# Tuning a minibinder against lipopolysaccharide heptosyltransferase 1

The starting design is an 89-residue minibinder modelled against a sequence from bacterial lipopolysaccharide heptosyltransferase 1. Its fifth strand pairs with the target's first strand, its helix rests against a target helix, and its early strands cover a largely hydrophobic patch. All structures and outcomes here come from computation rather than experiment.

Target sequence: MKICLVKTSSMGDIIHTLPALTDALNVLPNLQVDWVVEENFSEIPKWHSAVNRVIPIALRRWRKFPFSVKNRNEWKIYRTLLQKNAMMR

Starting design: DEIIIVIQEYPDGKKLVVEFKDDKPIKLDLFDKNGNLINDFPFEYKNGSDDPFGVVYIYDDNKEYKSSFEKLKKKHKLPFKILIKKSKQ

In silico complex, binder last:
Amino acid sequence: MKICLVKTSSMGDIIHTLPALTDALNVLPNLQVDWVVEENFSEIPKWHSAVNRVIPIALRRWRKFPFSVKNRNEWKIYRTLLQKNAMMR
Amino acid sequence: DEIIIVIQEYPDGKKLVVEFKDDKPIKLDLFDKNGNLINDFPFEYKNGSDDPFGVVYIYDDNKEYKSSFEKLKKKHKLPFKILIKKSKQ
């Protein structure tokens, strides 16, 4: 059984999720978790045996330094002004 | 209102598209290497909190699995929304 867990912050919430995953393994022993988490906390989920993959995100850094991420990952930062008429897709 | 779009590319070709409104992340869309949407992750916030409410995606439409996670969510008082999604991979 595979799930995707989107809980990016806070550190306390991430830590409190670990006992729940342990209980989940007792009921669902084939559980595999992919976890979307803020990069500053990404080491914590890696310790739990139910976690198959950690998907780190950098929301705070991206807002603060949107043009500094240019290395091997292609980053594109767009500023879009939400206009009433143009955004009525 | 100002909307900012940030795109993170991963080494496996997946792309994460994050939408910000008023300096808060409001939506994450995860795309596979071919540009197909794998998941969309809404952010929800409790009153007065800057900490987003988490989401658990279950990739199996087995309702027993959803029921099991609802029990665990309640037991551990986890701040999650639980959704069933089909995997596109």

Each trial mutates the template, meaning the best binder so far, and is judged against it. Mutations carry forward only when a variant becomes the new template.

## The early strands and the paired strand

Problem: What does I3P+I4E+I5K do in the binder's first strand?

Solution: Predicted stability is about the same. None of these positions holds a steady target contact before or after, which may explain the tolerance, although the pose shifts and binder Tyr10 leaves target Ile55.

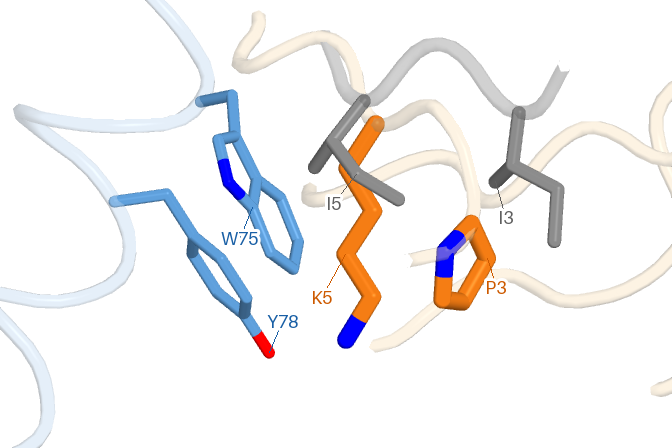
I3P+I5K near target Trp75 and Tyr78, with the old binder laid onto the new pose, old side chains gray, new ones orange and target residues blue. Dashes in these pictures mark polar contacts in a single prediction; the text follows the consensus of the predictions, so the two can differ.

Problem: How does F20I, in the second strand, fare?

Solution: It makes little predicted difference. Binder Phe20 lies against target Leu59, whereas isoleucine meets target Trp62, so one hydrophobic contact seems to substitute for another.

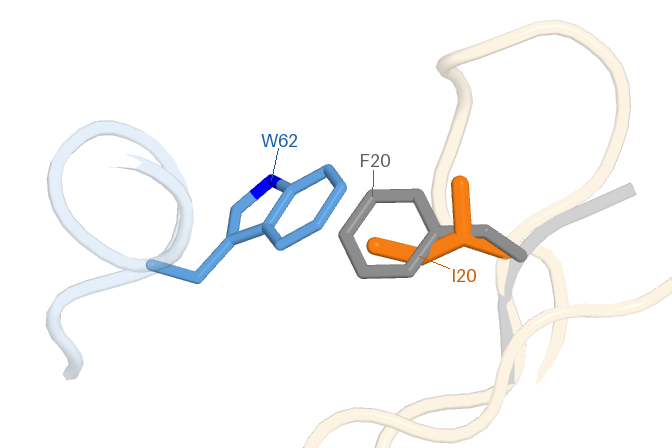
F20I beside target Trp62, with the old binder laid onto the new pose.

Problem: What follows from Q8V+Y10F+Y59D, spanning the first and fifth strands?

Solution: The trio is predicted to destabilize the complex greatly. In the template, Gln8 touches target Trp62 and Trp75, Tyr10 hydrogen-bonds to the backbone of target Pro56, and Tyr59 covers target Lys2, Ile3 and Cys4. Aspartate seems a poor substitute for that covering ring, but the variant has no reliable pose and no single mutation can be blamed.

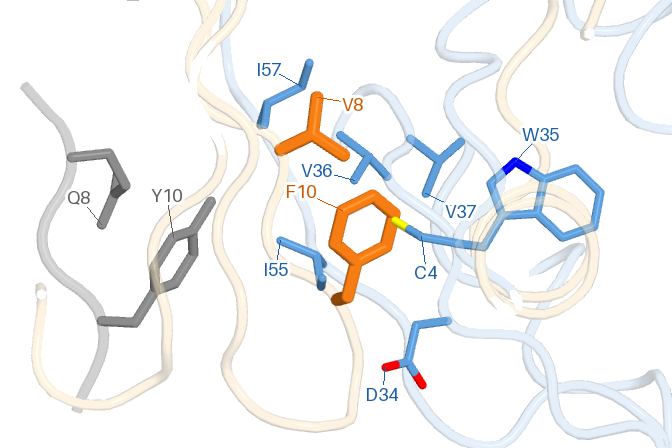
Q8V+Y10F laid onto the earlier pose, near target residues including Val36, Ile55 and Ile57.

Problem: Does reversing a first-strand charge with E9K matter?

Solution: Yes, it is predicted to destabilize the complex. Binder Glu9 has no lasting target contact and the variant cannot be placed confidently, so contacts do not explain the result.

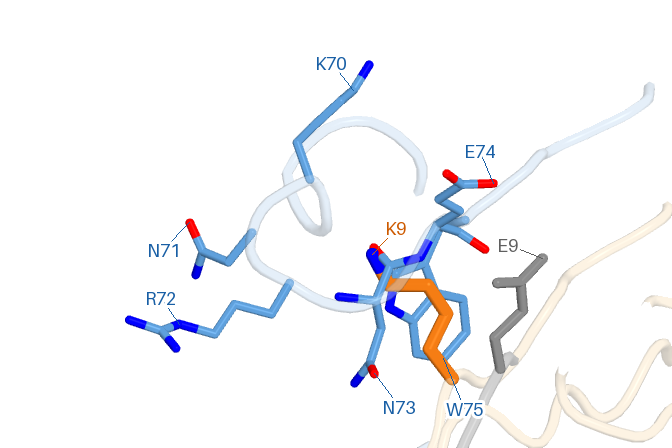
E9K laid onto the earlier pose, with target Lys70 through Trp75.

Problem: What happens when Y10F+Y57R replaces two tyrosines?

Solution: The modelled complex is about as stable as before. Binder Phe10 loses the hydrogen bond to target Pro56 but still meets target Ile55. Binder Arg57 gives up packing against target Val6 but keeps the backbone pairing with target Cys4. The surviving contacts apparently suffice.

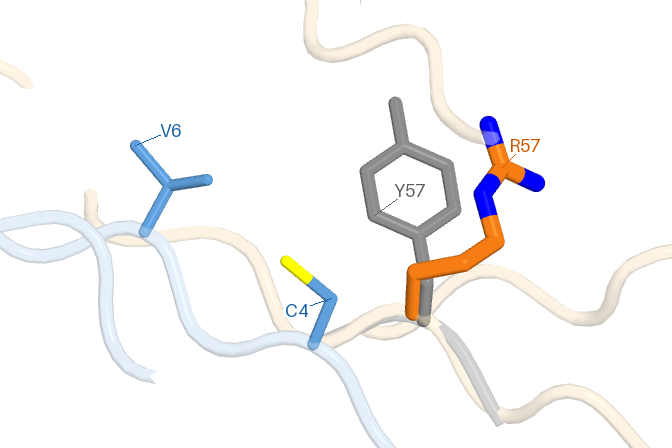
Y57R beside target Cys4 and Val6.

Problem: What is the effect of K14T in the second strand?

Solution: It is predicted to stabilize the complex, and the variant becomes the template. Binder Lys14 holds a positive charge near target Arg53, while threonine hydrogen-bonds to that arginine and rests against it. Exchanging repulsion for a neutral polar contact probably accounts for the gain.

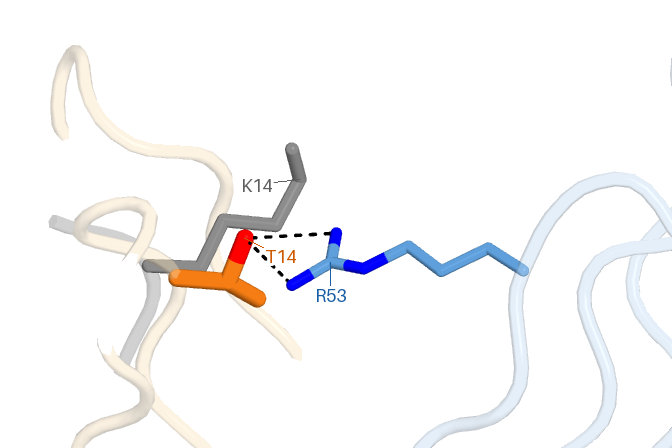
K14T beside target Arg53, with the old binder laid onto the new pose.

## The paired strand and its flanks

Problem: How does the complex respond to F41R+V55Y+L78Y?

Solution: Strong destabilization is predicted, with no dependable pose. In the template, Phe41 lies against target Val6, and Val55 pairs with the same residue's backbone. Binder Leu78, in a loop, only grazes target His16, Thr17 and Ala20. Charge or bulk beside the strand pairing may disrupt it, though the three effects cannot be separated.

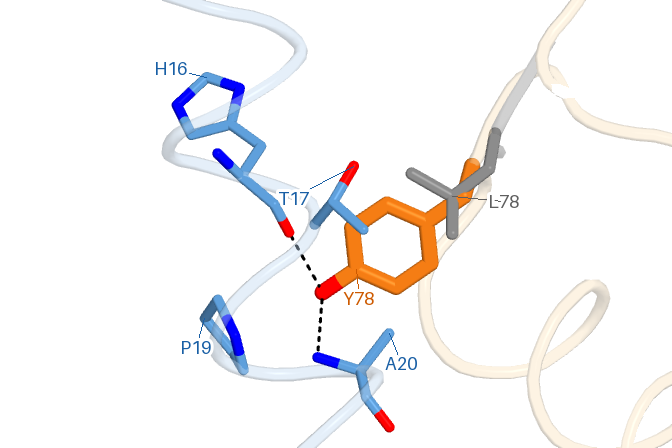
L78Y near target His16, Thr17, Pro19 and Ala20.

Problem: What comes of N39A+V56I, in the fourth and fifth strands?

Solution: The pair is predicted to stabilize the complex greatly, and both mutations enter the template. Binder Ile56 packs against target Ile3, which valine only brushes. Binder Ala39 keeps asparagine's faint contact with target Cys4 and also skims target Val6. The pose shifts, bringing binder Val17 onto target Tyr78 and binder Leu28 onto target Ile57. Broader hydrophobic packing may be responsible, but neither mutation is tested alone.

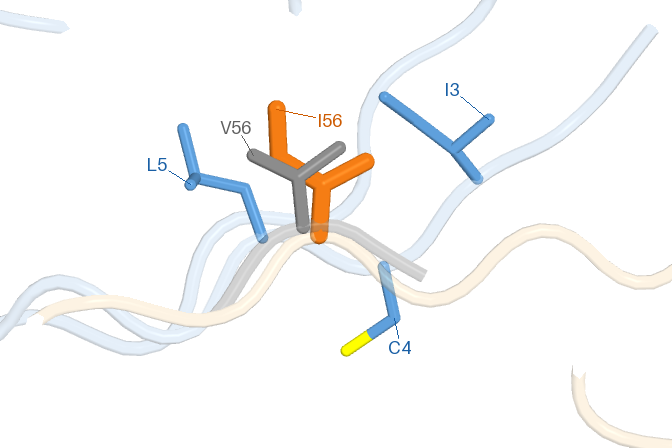
V56I beside target Ile3, Cys4 and Leu5.

Problem: What does P52K+Y59R do at either end of the paired strand?

Solution: It is predicted to destabilize the complex severely. Binder Pro52 makes a backbone hydrogen bond to target Lys7, which the new lysine hardly reaches. Binder Tyr59 covers target Ile3 and Cys4, whereas arginine merely grazes target Lys2. Both lost contacts and positive charges near target lysines could contribute.

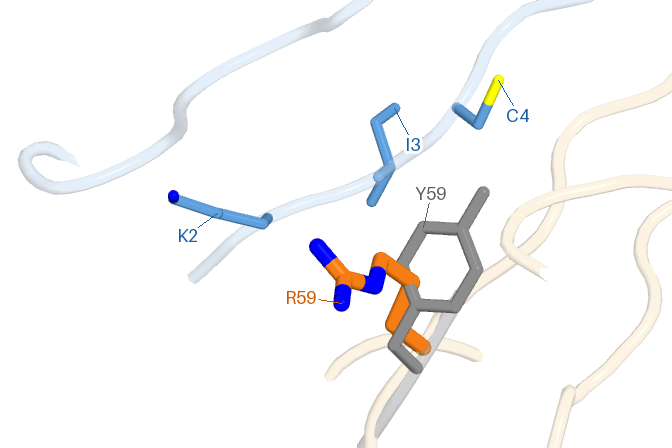
Y59R near target Lys2, Ile3 and Cys4.

Problem: How does I56V+S68V+L83V, touching the helix and two strands, compare?

Solution: The combination is predicted to stabilize the complex and becomes the template. On the binder's helix, Ser68 scarcely reaches target Val27, but valine settles against target Val27 and Leu28. Binder position 56 returns to valine and loosens its contact with target Ile3, while binder position 83 has no steady contact either way. The hydrophobic helix contact is a plausible cause, though it is not isolated.

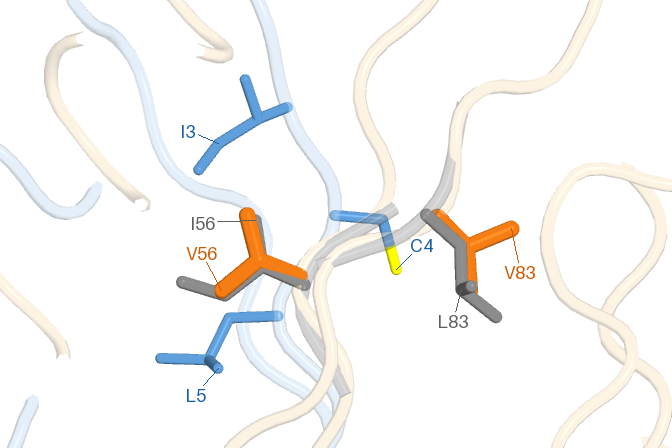
I56V+L83V with target Ile3, Cys4 and Leu5.

## The loops and neighbouring strands

Problem: What results from the smaller side chains of I3A+F43L+L78G?

Solution: The prediction is a much less stable complex in a shifted pose. Binder Phe43 rests on target Leu59, and binder Leu78 skims target His16, Thr17 and Ala20. Neither replacement keeps a steady contact, and binder position 3 has none before or after. Binder Phe20 also leaves target Leu59, so uncovering that leucine may be part of the cost.

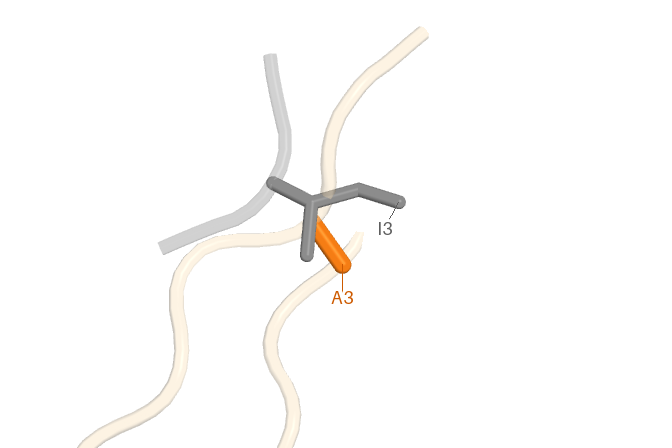
I3A, with the old binder laid onto the new pose and no target residue close enough to draw.

Problem: And F20M+D23A, in the second strand and the following loop?

Solution: Together they are predicted to destabilize the complex sharply, leaving no trustworthy pose. In the template, Phe20 contacts target Leu59 and Arg63, and Asp23 touches that arginine and makes a backbone hydrogen bond to it. Weakening both contacts with target Arg63 may be too much, although an earlier template tolerates isoleucine at position 20.

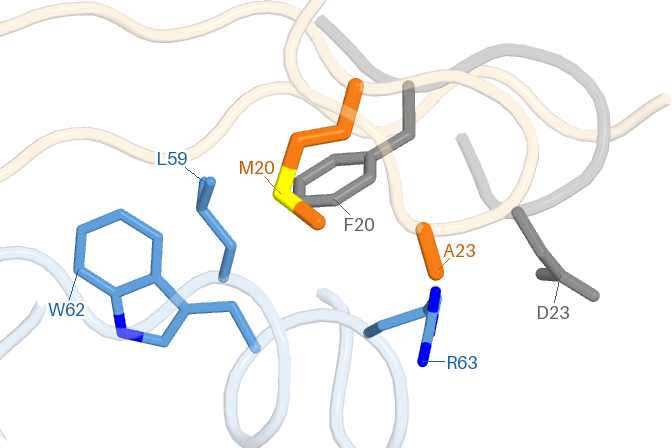
F20M+D23A laid onto the earlier pose, with target Leu59, Trp62 and Arg63.

Problem: What does L30Y+F53Q change, in the third strand and a loop?

Solution: This pair is predicted to destabilize the complex. Binder Tyr30 packs against target Ile55, which leucine only brushes, while binder Gln53 loses phenylalanine's light touch on target Val6 and Lys7. These contacts do not clearly explain the loss.

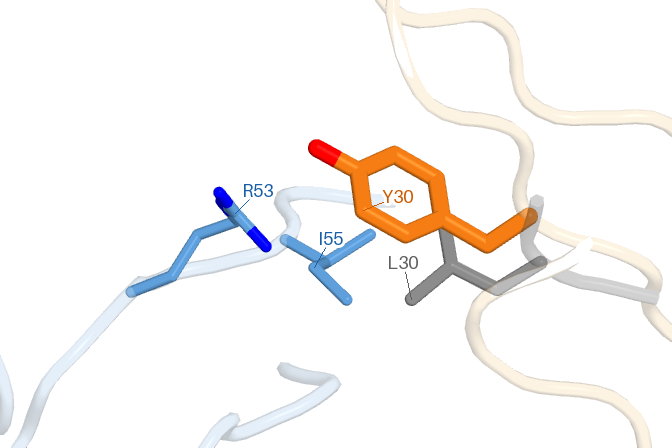
L30Y near target Arg53 and Ile55, with the old binder laid onto the new pose.

## Across the sheet

Problem: Where does L16R+Y59W leave the complex?

Solution: It is heavily destabilized in the prediction. Binder Leu16 lies against target Ile57 and Trp62, while arginine meets target Ile55 instead. Binder Trp59 trades tyrosine's packing on target Ile3 and Cys4 for target Met1 and Lys2. The pose shifts, and binder Asp12 and Thr14 lose their polar bonds to target Arg53. Either larger side chain might push the binder out of place.

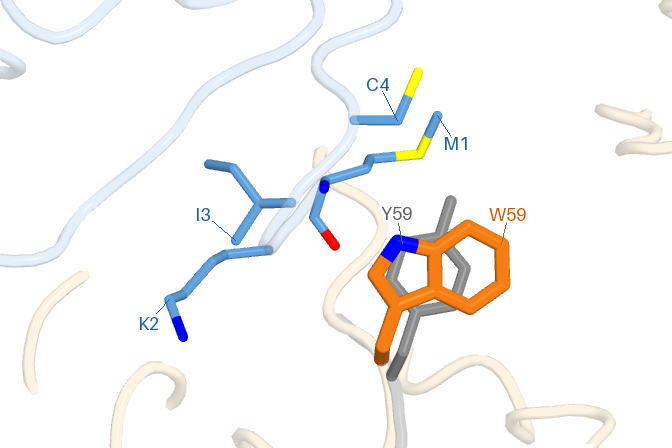
Y59W beside target Met1, Lys2, Ile3 and Cys4.

Problem: What happens when G54M adds a side chain to the paired strand?

Solution: This single mutation is predicted to destabilize the complex greatly. Glycine lightly touches target Val6 and Lys7, whereas methionine presses on target Lys7 and Thr17. Meanwhile, binder Pro52 loses its backbone hydrogen bond to target Lys7, and binder Asp51 leaves target Ser10. The added bulk probably displaces the adjoining loop.

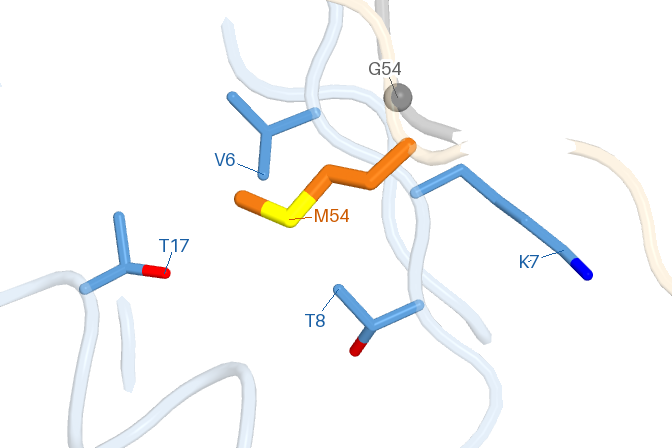
G54M among target Val6, Lys7, Thr8 and Thr17.

Problem: How does L30T fare in the third strand?

Solution: Predicted stability is essentially unchanged, and the template stays. Leucine only skims target Cys4, Val36 and Ile55, and threonine skims just Val36, so there seems to be little packing to lose.

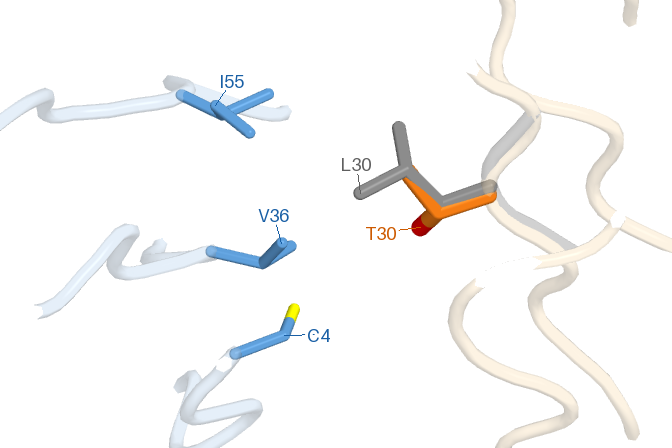
L30T near target Cys4, Val36 and Ile55.

## The whole interface

The best design of the series carries K14T+N39A+S68V+L83V. It has a confidently modelled interface and is predicted to form a far more stable complex than the starting design.

Final design: DEIIIVIQEYPDGTKLVVEFKDDKPIKLDLFDKNGNLIADFPFEYKNGSDDPFGVVYIYDDNKEYKSVFEKLKKKHKLPFKIVIKKSKQ

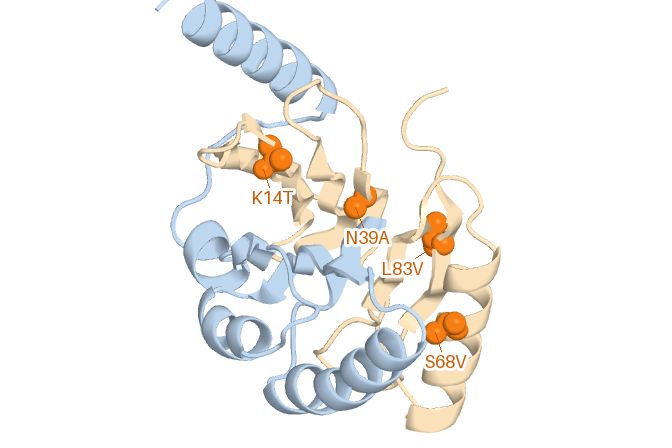
The final complex, with the target pale blue, the binder pale orange and side chains that differ from the start as orange spheres.

The predictions favor a binder that pairs its backbone at positions 55 and 57 with target Val6 and Cys4, then surrounds that pairing with hydrophobic side chains. Binder Phe41 and Tyr59 cover the target strand, while binder Leu16, Phe20 and Phe43 cover the patch around target Ile57, Leu59 and Trp62. A small residue at binder position 39 and a compact hydrophobic one at 68, facing target Val27 and Leu28, also appear suitable. These side-chain preferences rest mostly on combined mutations.

Single mutations give clearer guidance: the predictions favor glycine at binder position 54, a neutral hydrogen-bonding residue at 14 opposite target Arg53, and glutamate over lysine at 9. They argue against bulk at position 54 and positive charge beside target Arg53 and, more tentatively, against charged replacements at binder positions 16, 41 and 59 or weakened contacts around target Leu59 and Arg63.